A glutamate sits on a helix at the heart of this site, a charged side chain among leucines, valines and isoleucines. It belongs to our target, a response regulator receiver domain-containing protein from Pseudomonadota, and our binder is a nanobody. Every structure and outcome here is computed, not measured.

The target sequence, possibly a single domain of the protein: MIHPVYLVDDDEAVCKALALLLSTVGITATGFGDPQAFLAEVPKLSPGCLILDIRMPAISGLKLQERLTAQGIDWPTIVISGHGDIEACRRAFRNGAVDFLSKPVDEQDLIDAIQRGQEVLARTLDRRPNRRKRWRCSPR

The starting nanobody: EVQLVESGGGLVQAGGSLGLSCSASGLTFSKYSMGWYRQAPGKQREFVARIFSIGVIEYADTVKGRFTISRDNAKNTVYLQMNSLKPEDTAVYYCSSGRLFSPEYWGQGTLVTVSS

A model of the two together, with the target as the first chain:
Amino acid sequence: MIHPVYLVDDDEAVCKALALLLSTVGITATGFGDPQAFLAEVPKLSPGCLILDIRMPAISGLKLQERLTAQGIDWPTIVISGHGDIEACRRAFRNGAVDFLSKPVDEQDLIDAIQRGQEVLARTLDRRPNRRKRWRCSPR
Amino acid sequence: EVQLVESGGGLVQAGGSLGLSCSASGLTFSKYSMGWYRQAPGKQREFVARIFSIGVIEYADTVKGRFTISRDNAKNTVYLQMNSLKPEDTAVYYCSSGRLFSPEYWGQGTLVTVSS
């Protein structure tokens, strides 16, 4: 089963481009330009893979990740960051991210990360929660 | 220092064909999405076609079946083959280049005029 992808990013063009890219591989992606609107909608959404950009005007992606966890949302999360912030990488994985990608983002790396998130979500929905997979941060 | 240079524009009769190309320099071409947009006089720039770095292709509904985008990574060039041209295809055509979550680069455009 293919689960949805949710992108929280204030750039509408990015949301459209991602939705189009993923639709060609059979993945439905929905963009939310406002993190607060996303937080309000989450209770109504089906479980899916999250893509969060660390740099958002109203709230950082790391803070958004923490707020989702406080609501009991443990969906697979991919964090997008600017160049080479190893401490942000460590925090993202401490907060439970399944992947961390540095800009400029390679399209195949993103698709691969989403597919891994799909696998994580499928396992979580089938079984009791397992220990999260550890990821090695890549500096630079 | 990224440069995108379009060529191939010109005058063509309705029903005809025209091929556009765009040469890119100053970037690792194989890692970039490449696209075409157009702007008719008095209108906003609109999407025409895109080819992602992984080869996935998207067309605007208004050009599906008539236009074909392709790329040659060895030549750092993206192409737009336009067939069955209509007067409403008249516009300045812009090459674009981008990566997800990053700003796009633009060429200066090439004029295509389709006469009745």
């Amino acid at each position: 089963m293919i689960h949805p992808v949710y992108l929280v990013d204030d750039d509408e063009a990015v949301c459209k481009a991602l939705a189009l890219l993923l639709s060609t591989v059979g993945i439905t992606a929905t963009g939310f330009g406002d993190p607060q609107a996303f937080l309000a909608e989450v209770p109504k959404l089906s479980p899916g893979c999250l893509i969060l950009d660390i740099r958002m005007p109203a709230i950082s992606g790391l803070k958004l990740q923490e707020r989702l966890t406080a609501q009991g949302i443990d969906w697979p999360t991919i964090v997008i960051s600017g160049h080479g912030d190893i401490e942000a990488c460590r925090r993202a994985f401490r907060n439970g991210a399944v992947d961390f990608l540095s800009k400029p983002v390679d399209e195949q790396d993103l698709i691969d990360a989403i597919q891994r998130g799909q696998e994580v979500l499928a396992r979580t929905l089938d079984r009791r929660p397992n220990r999260r997979k550890r990821w090695r941060c890549s500096p630079r | 220092e990224v440069q995108l240079v379009e060529s191939g524009g010109g005058l063509v009769q309705a029903g005809g064909s025209l091929g556009l190309s765009c040469s890119a320099s100053g970037l690792t071409f194989s890692k970039y999405s490449m696209g075409w947009y157009r702007q008719a006089p008095g209108k906003q720039r609109e999407f025409v076609a895109r080819i992602f770095s992984i080869g996935v292709i998207e067309y605007a509904d208004t050009v599906k079946g008539r236009f074909t985008i392709s790329r040659d990574n060895a030549k750092n060039t993206v192409y737009l083959q336009m067939n069955s041209l209509k007067p409403e295809d008249t516009a300045v055509y812009y090459c674009s280049s981008g990566r997800l979550f990053s700003p796009e680069y633009w060429g200066q455009g090439t004029l295509v005029t389709v006469s009745s």

Numbering runs sequentially along each chain, with no antibody scheme. The target's glutamate is Glu107, and the binder's CDR1 and CDR2 both hydrogen-bond to it. CDR2 also lies against the target helix bearing Leu20, Leu21 and Thr24, while CDR3 reaches the loop around Pro104 and the strands nearby.

What does I54P do to binding? The binder's Ile54, in CDR2, rests against the target's Leu21 and Gln108. It is predicted to impair binding, and no reliable pose emerges. Proline restricts the backbone and lacks an amide hydrogen, so it may distort the loop. We keep the starting design.

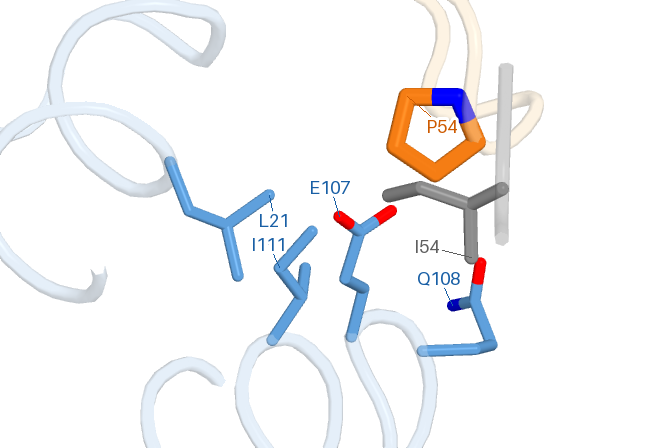
I54P beside the target's Leu21, Glu107, Gln108 and Ile111, with the old side chain gray, the new one orange and target residues blue. Here and below, any dashes link polar atoms that lie close in one sampled model; the text follows the consensus of the predictions, so the two can differ.

Would R99L/L100I make the binder better? In CDR3, Arg99 leans on the target's Pro104, and Leu100 on its Glu107. Probably, yes: predicted binding improves. Leu99 touches both Pro104 and Glu107, Ile100 meets the target's Ala17, Leu18 and Leu21, and the binder's Phe101 gains the target's Leu110. Position 100 now has nonpolar company, a plausible benefit, though the mutations are not tested separately. This becomes the best design so far.

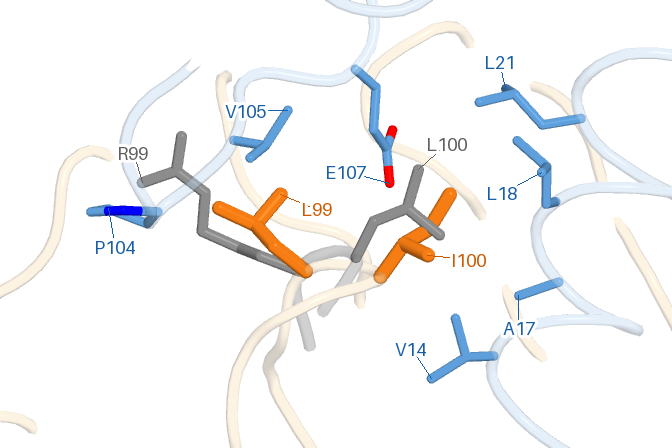
R99L/L100I with the target's Val14, Ala17, Leu18, Leu21, Pro104, Val105 and Glu107.

True or false: does F52M/V56S/L99R leave binding almost untouched? In CDR2, Phe52 covers the target's Leu20, Leu21 and Glu107, and Val56 meets its Thr24; Leu99 touches its Pro104 and Glu107. False; predicted binding deteriorates. Met52 loses Leu20, Ser56 keeps Thr24, and Arg99 keeps only Pro104. The binder's Ile100 gains the target's Val105, but Phe101 loses Leu110. Thinner nonpolar cover of the helix may be the cost, with no single mutation clearly responsible. We set this candidate aside.

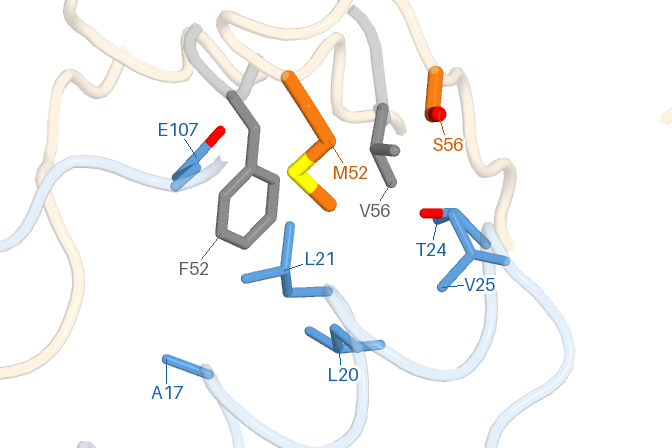
F52M/V56S with the target's Ala17, Leu20, Leu21, Thr24, Val25 and Glu107.

How does I54L/V56S/L99R affect binding? Ile54 contacts the target's Leu21 and Gln108, Val56 its Thr24, and Leu99 its Pro104 and Glu107. Binding is predicted to weaken, with no dependable pose to inspect. Both candidates carrying V56S fall behind, so a small polar residue may suit that spot poorly, but they also share L99R. The best design so far stands.

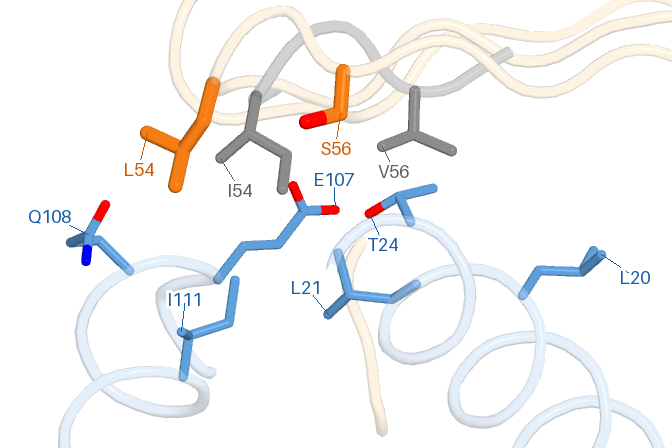
I54L/V56S with the target's Leu20, Leu21, Thr24, Glu107, Gln108 and Ile111.

Would I54L alone help? It replaces the isoleucine against the target's Leu21 and Gln108 with an isomer. Probably not; the prediction is far worse, and the binder cannot be placed with confidence. Leucine branches one carbon farther from the backbone, which may matter in these surroundings. We keep Ile54.

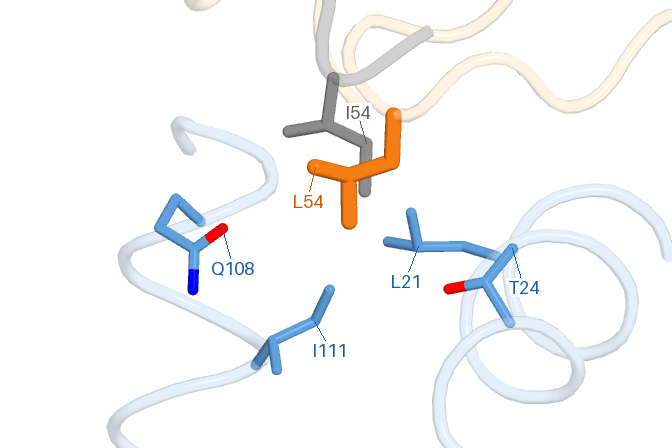
I54L with the target's Leu21, Thr24, Gln108 and Ile111.

Is it true that I54L/L99R changes binding very little? Again we replace Ile54, on the target's Leu21 and Gln108, along with Leu99, on its Pro104 and Glu107. True, by prediction. Leu54 now lies against Glu107 and makes a backbone hydrogen bond to it. Arg99 rests on Pro104 and hydrogen-bonds to its backbone, while the binder's Ile100 gains the target's Leu110. These bonds may offset the cost of leucine, whose effect evidently depends on the rest of the binder. A tie leaves the best design so far in place.

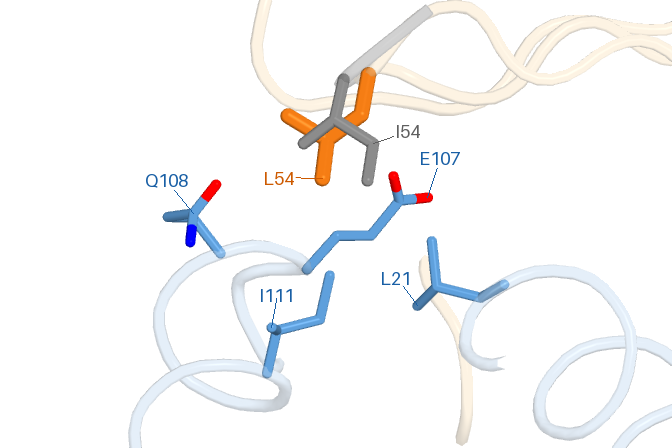
I54L with the target's Leu21, Glu107, Gln108 and Ile111.

What happens to binding with R50Y/S53T/V56K, all in CDR2? Arg50 has no steady partner, Ser53 hydrogen-bonds to the target's Glu107 through backbone and side chain, and Val56 touches its Thr24. Predicted binding stays about the same. Tyr50 also finds no lasting contact, Thr53 keeps the bonds and nestles against Glu107, and Lys56 still meets Thr24. The binder's Phe52 and Glu58 gain Thr24, and its Ile54 gains Glu107. Threonine's hydroxyl and lysine's hydrocarbon stem probably preserve the old roles. Nothing is carried forward.

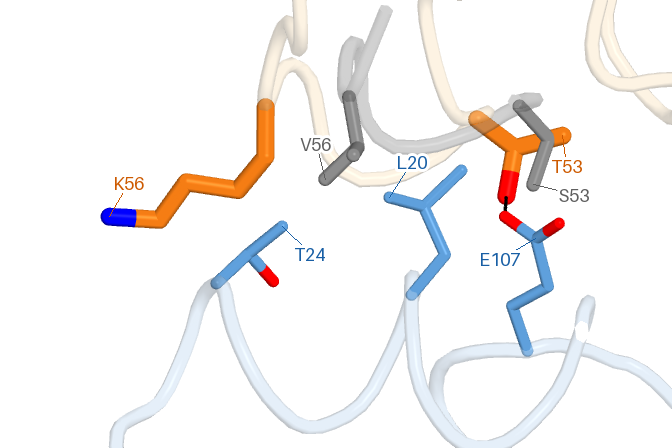
S53T/V56K with the target's Leu20, Thr24 and Glu107.

Would S53R/V56F give us a better binder? Ser53 supplies those hydrogen bonds to the target's Glu107, and Val56 lies on its Thr24. Probably not; predicted binding is much poorer, with no convincing pose. Arginine near glutamate sounds attractive, but a close backbone approach may leave it no room, and the phenyl ring could add crowding. We discard both.

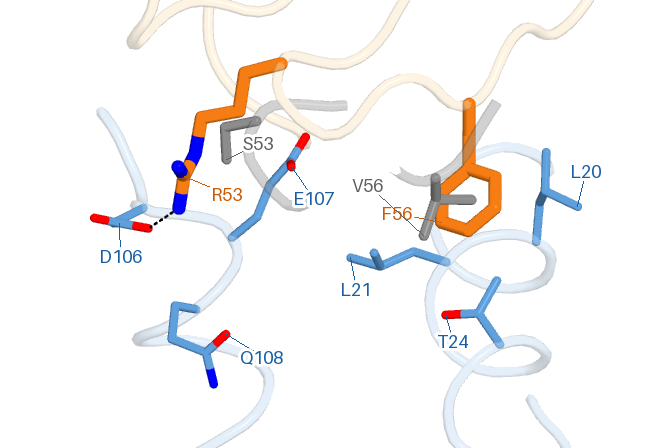
S53R/V56F with the target's Leu20, Leu21, Thr24, Asp106, Glu107 and Gln108.

True or false: is Y32L/F101M nearly neutral? Tyr32, in CDR1, only grazes the target's Pro104. Phe101 sits among the target's Leu7, Val14, Ile80, Lys103, Val105 and Leu110, with a backbone hydrogen bond to Lys103. False; predicted binding deteriorates sharply, and the pose becomes uncertain. Flexible methionine may fill this largely nonpolar pocket less well than a ring, although Tyr32 could matter for loop shape. Both aromatics stay.

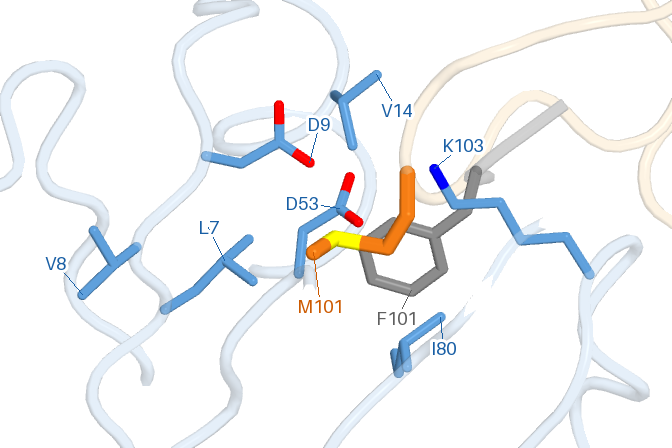
F101M with the target's Leu7, Val8, Asp9, Val14, Asp53, Ile80 and Lys103.

What does K31I/Y32T do to binding? In CDR1, Lys31 forms a salt bridge with the target's Asp106, and Tyr32 brushes its Pro104. The pair is predicted to impair binding severely, leaving no trustworthy pose. Isoleucine cannot pair with a carboxylate, which suggests a cause, but Tyr32 is missing from this candidate too. The best design so far is unchanged.

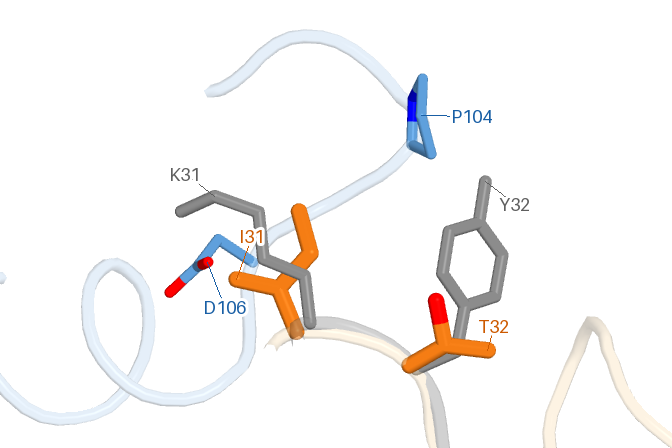
K31I/Y32T laid onto the earlier design's pose, with the target's Pro104 and Asp106.

Would E58W/I100Y be an improvement? Glu58, in CDR2, lies against the target's Leu20, and Ile100 against its Ala17, Leu18 and Leu21. Probably not; it looks far worse in prediction, and no firm pose appears. Tyrosine may be too bulky for a space that accepts leucine or isoleucine, though tryptophan could equally be responsible. Neither is kept.

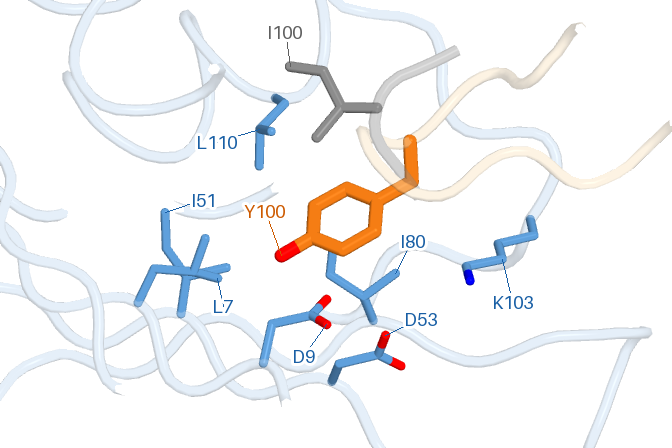
I100Y with the target's Leu7, Asp9, Ile51, Asp53, Ile80, Lys103 and Leu110.

Is it true that I100N makes little difference? Only the isoleucine on the target's Ala17, Leu18 and Leu21 is replaced. False; predicted binding falls steeply, with no reliable placement. This loss belongs to position 100 alone, probably because a polar amide gives up water and finds no hydrogen-bonding partner among those side chains. Ile100 stays.

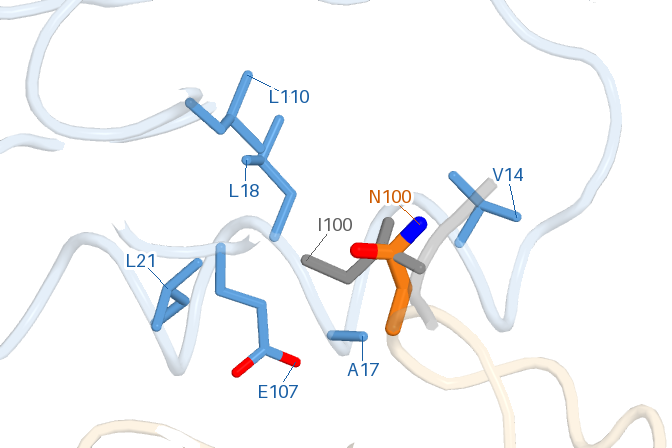
I100N laid onto the earlier design's pose, with the target's Val14, Ala17, Leu18, Leu21, Glu107 and Leu110.

How does binding respond to F52M/S53A/L99R? Phe52 covers the target's Leu20, Leu21 and Glu107, Ser53 hydrogen-bonds to Glu107, and Leu99 touches Pro104 and Glu107. Binding is predicted to strengthen. Met52 keeps the ring's partners, Ala53 retains only the backbone bond, and Arg99 rests on Pro104. The binder's Ser33 loses its bond to Glu107, but Ile54 gains one through its backbone, and Ile100 adds the target's Val105 and Leu110.

Recall that F52M/L99R loses ground when combined with V56S. The difference lies in having Ala53, keeping Val56, or both. Perhaps the smaller residue lets the CDR2 backbone settle around the glutamate. All three mutations enter the best design so far.

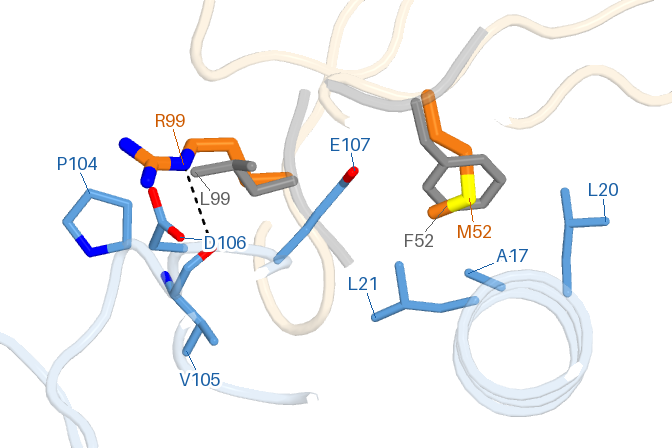
F52M/L99R with the target's Ala17, Leu20, Leu21, Pro104, Val105, Asp106 and Glu107.

Would R50K/R99K/F101T improve the binder? Arg50 now touches the target's Leu20, and Arg99 its Pro104. Phe101 contacts the target's Leu7, Val14, Ile51, Ile80 and Val105, and its backbone bonds to Lys103. Probably not; the prediction is much worse, without a credible pose. The lysines preserve charge, so the likeliest suspect is threonine, small and polar for that pocket, although it is not tested alone. We drop this candidate.

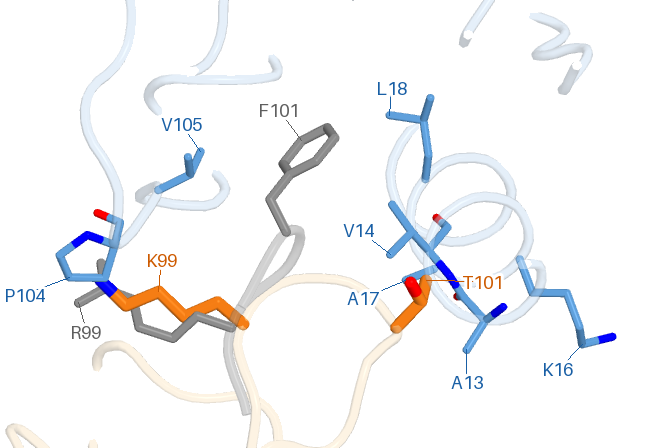
R99K/F101T laid onto the earlier design's pose, with the target's Ala13, Val14, Lys16, Ala17, Leu18, Pro104 and Val105.

True or false: does S33R hardly alter binding? Ser33, in CDR1, now makes only glancing contact with the target's Glu107. False; predicted binding improves. Arg33 merely skims the target's Ala17 and Glu107, while the binder's Ala53 now presses against Glu107. A positive charge near the glutamate may help, but no salt bridge appears, and the contacts do not really explain the gain. This becomes the best design so far.

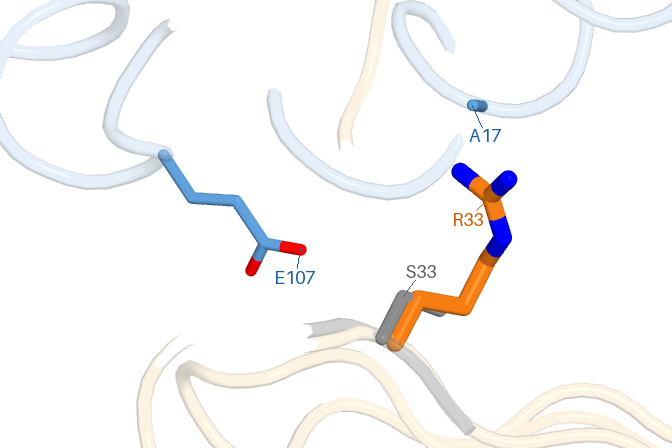
S33R with the target's Ala17 and Glu107.

What does M52K/F101L do to binding? Met52 spans the target's Ala17, Leu20, Leu21 and Glu107. Phe101 sits among its Leu7, Val14, Ile51, Ile80, Lys103 and Val105, still bonded to Lys103 through the backbone. Binding is predicted to suffer badly, and the pose is unresolved. Lysine brings charge to a mostly nonpolar patch, and leucine may underfill the pocket; either could be responsible. We keep neither.

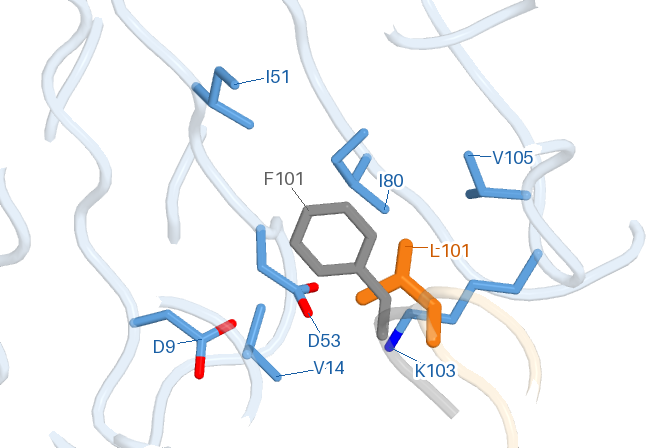
F101L laid onto the earlier design's pose, with the target's Asp9, Val14, Ile51, Asp53, Ile80, Lys103 and Val105.

The best design overall carries S33R/F52M/S53A/L100I, with position 99 back at arginine. It is predicted to bind far better than the start, with a confidently modelled interface.

Its sequence: EVQLVESGGGLVQAGGSLGLSCSASGLTFSKYRMGWYRQAPGKQREFVARIMAIGVIEYADTVKGRFTISRDNAKNTVYLQMNSLKPEDTAVYYCSSGRIFSPEYWGQGTLVTVSS

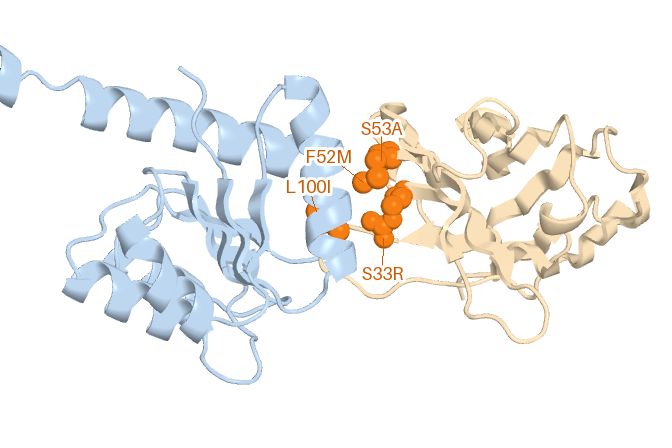
The whole final complex, with the target pale blue, the binder pale orange and side chains that differ from the start as orange spheres.

So what does this target want from a binder? The predictions favor nonpolar anchors in CDR3: isoleucine at 100, against the target's Val14, Ala17, Leu18, Val105 and Leu110, and phenylalanine at 101, reaching its strands. Every candidate lacking that ring fares far worse, though each carries other mutations too.

In CDR2, they favor a small residue at 53 and isoleucine at 54, with backbones hydrogen-bonded to the target's Glu107, and methionine at 52 and valine at 56 along the Leu20 helix. Around the edge they favor positive side chains: the binder's Lys31 paired with the target's Asp106, Arg33 near Glu107, and Arg99 on Pro104, where leucine also serves.

They argue most directly against asparagine at 100 and against proline, or leucine on its own, at 54. On the weaker evidence of combined mutations, they also discourage bulk at 53 or 100, charge at 52, serine at 56, and giving up Lys31 or Tyr32.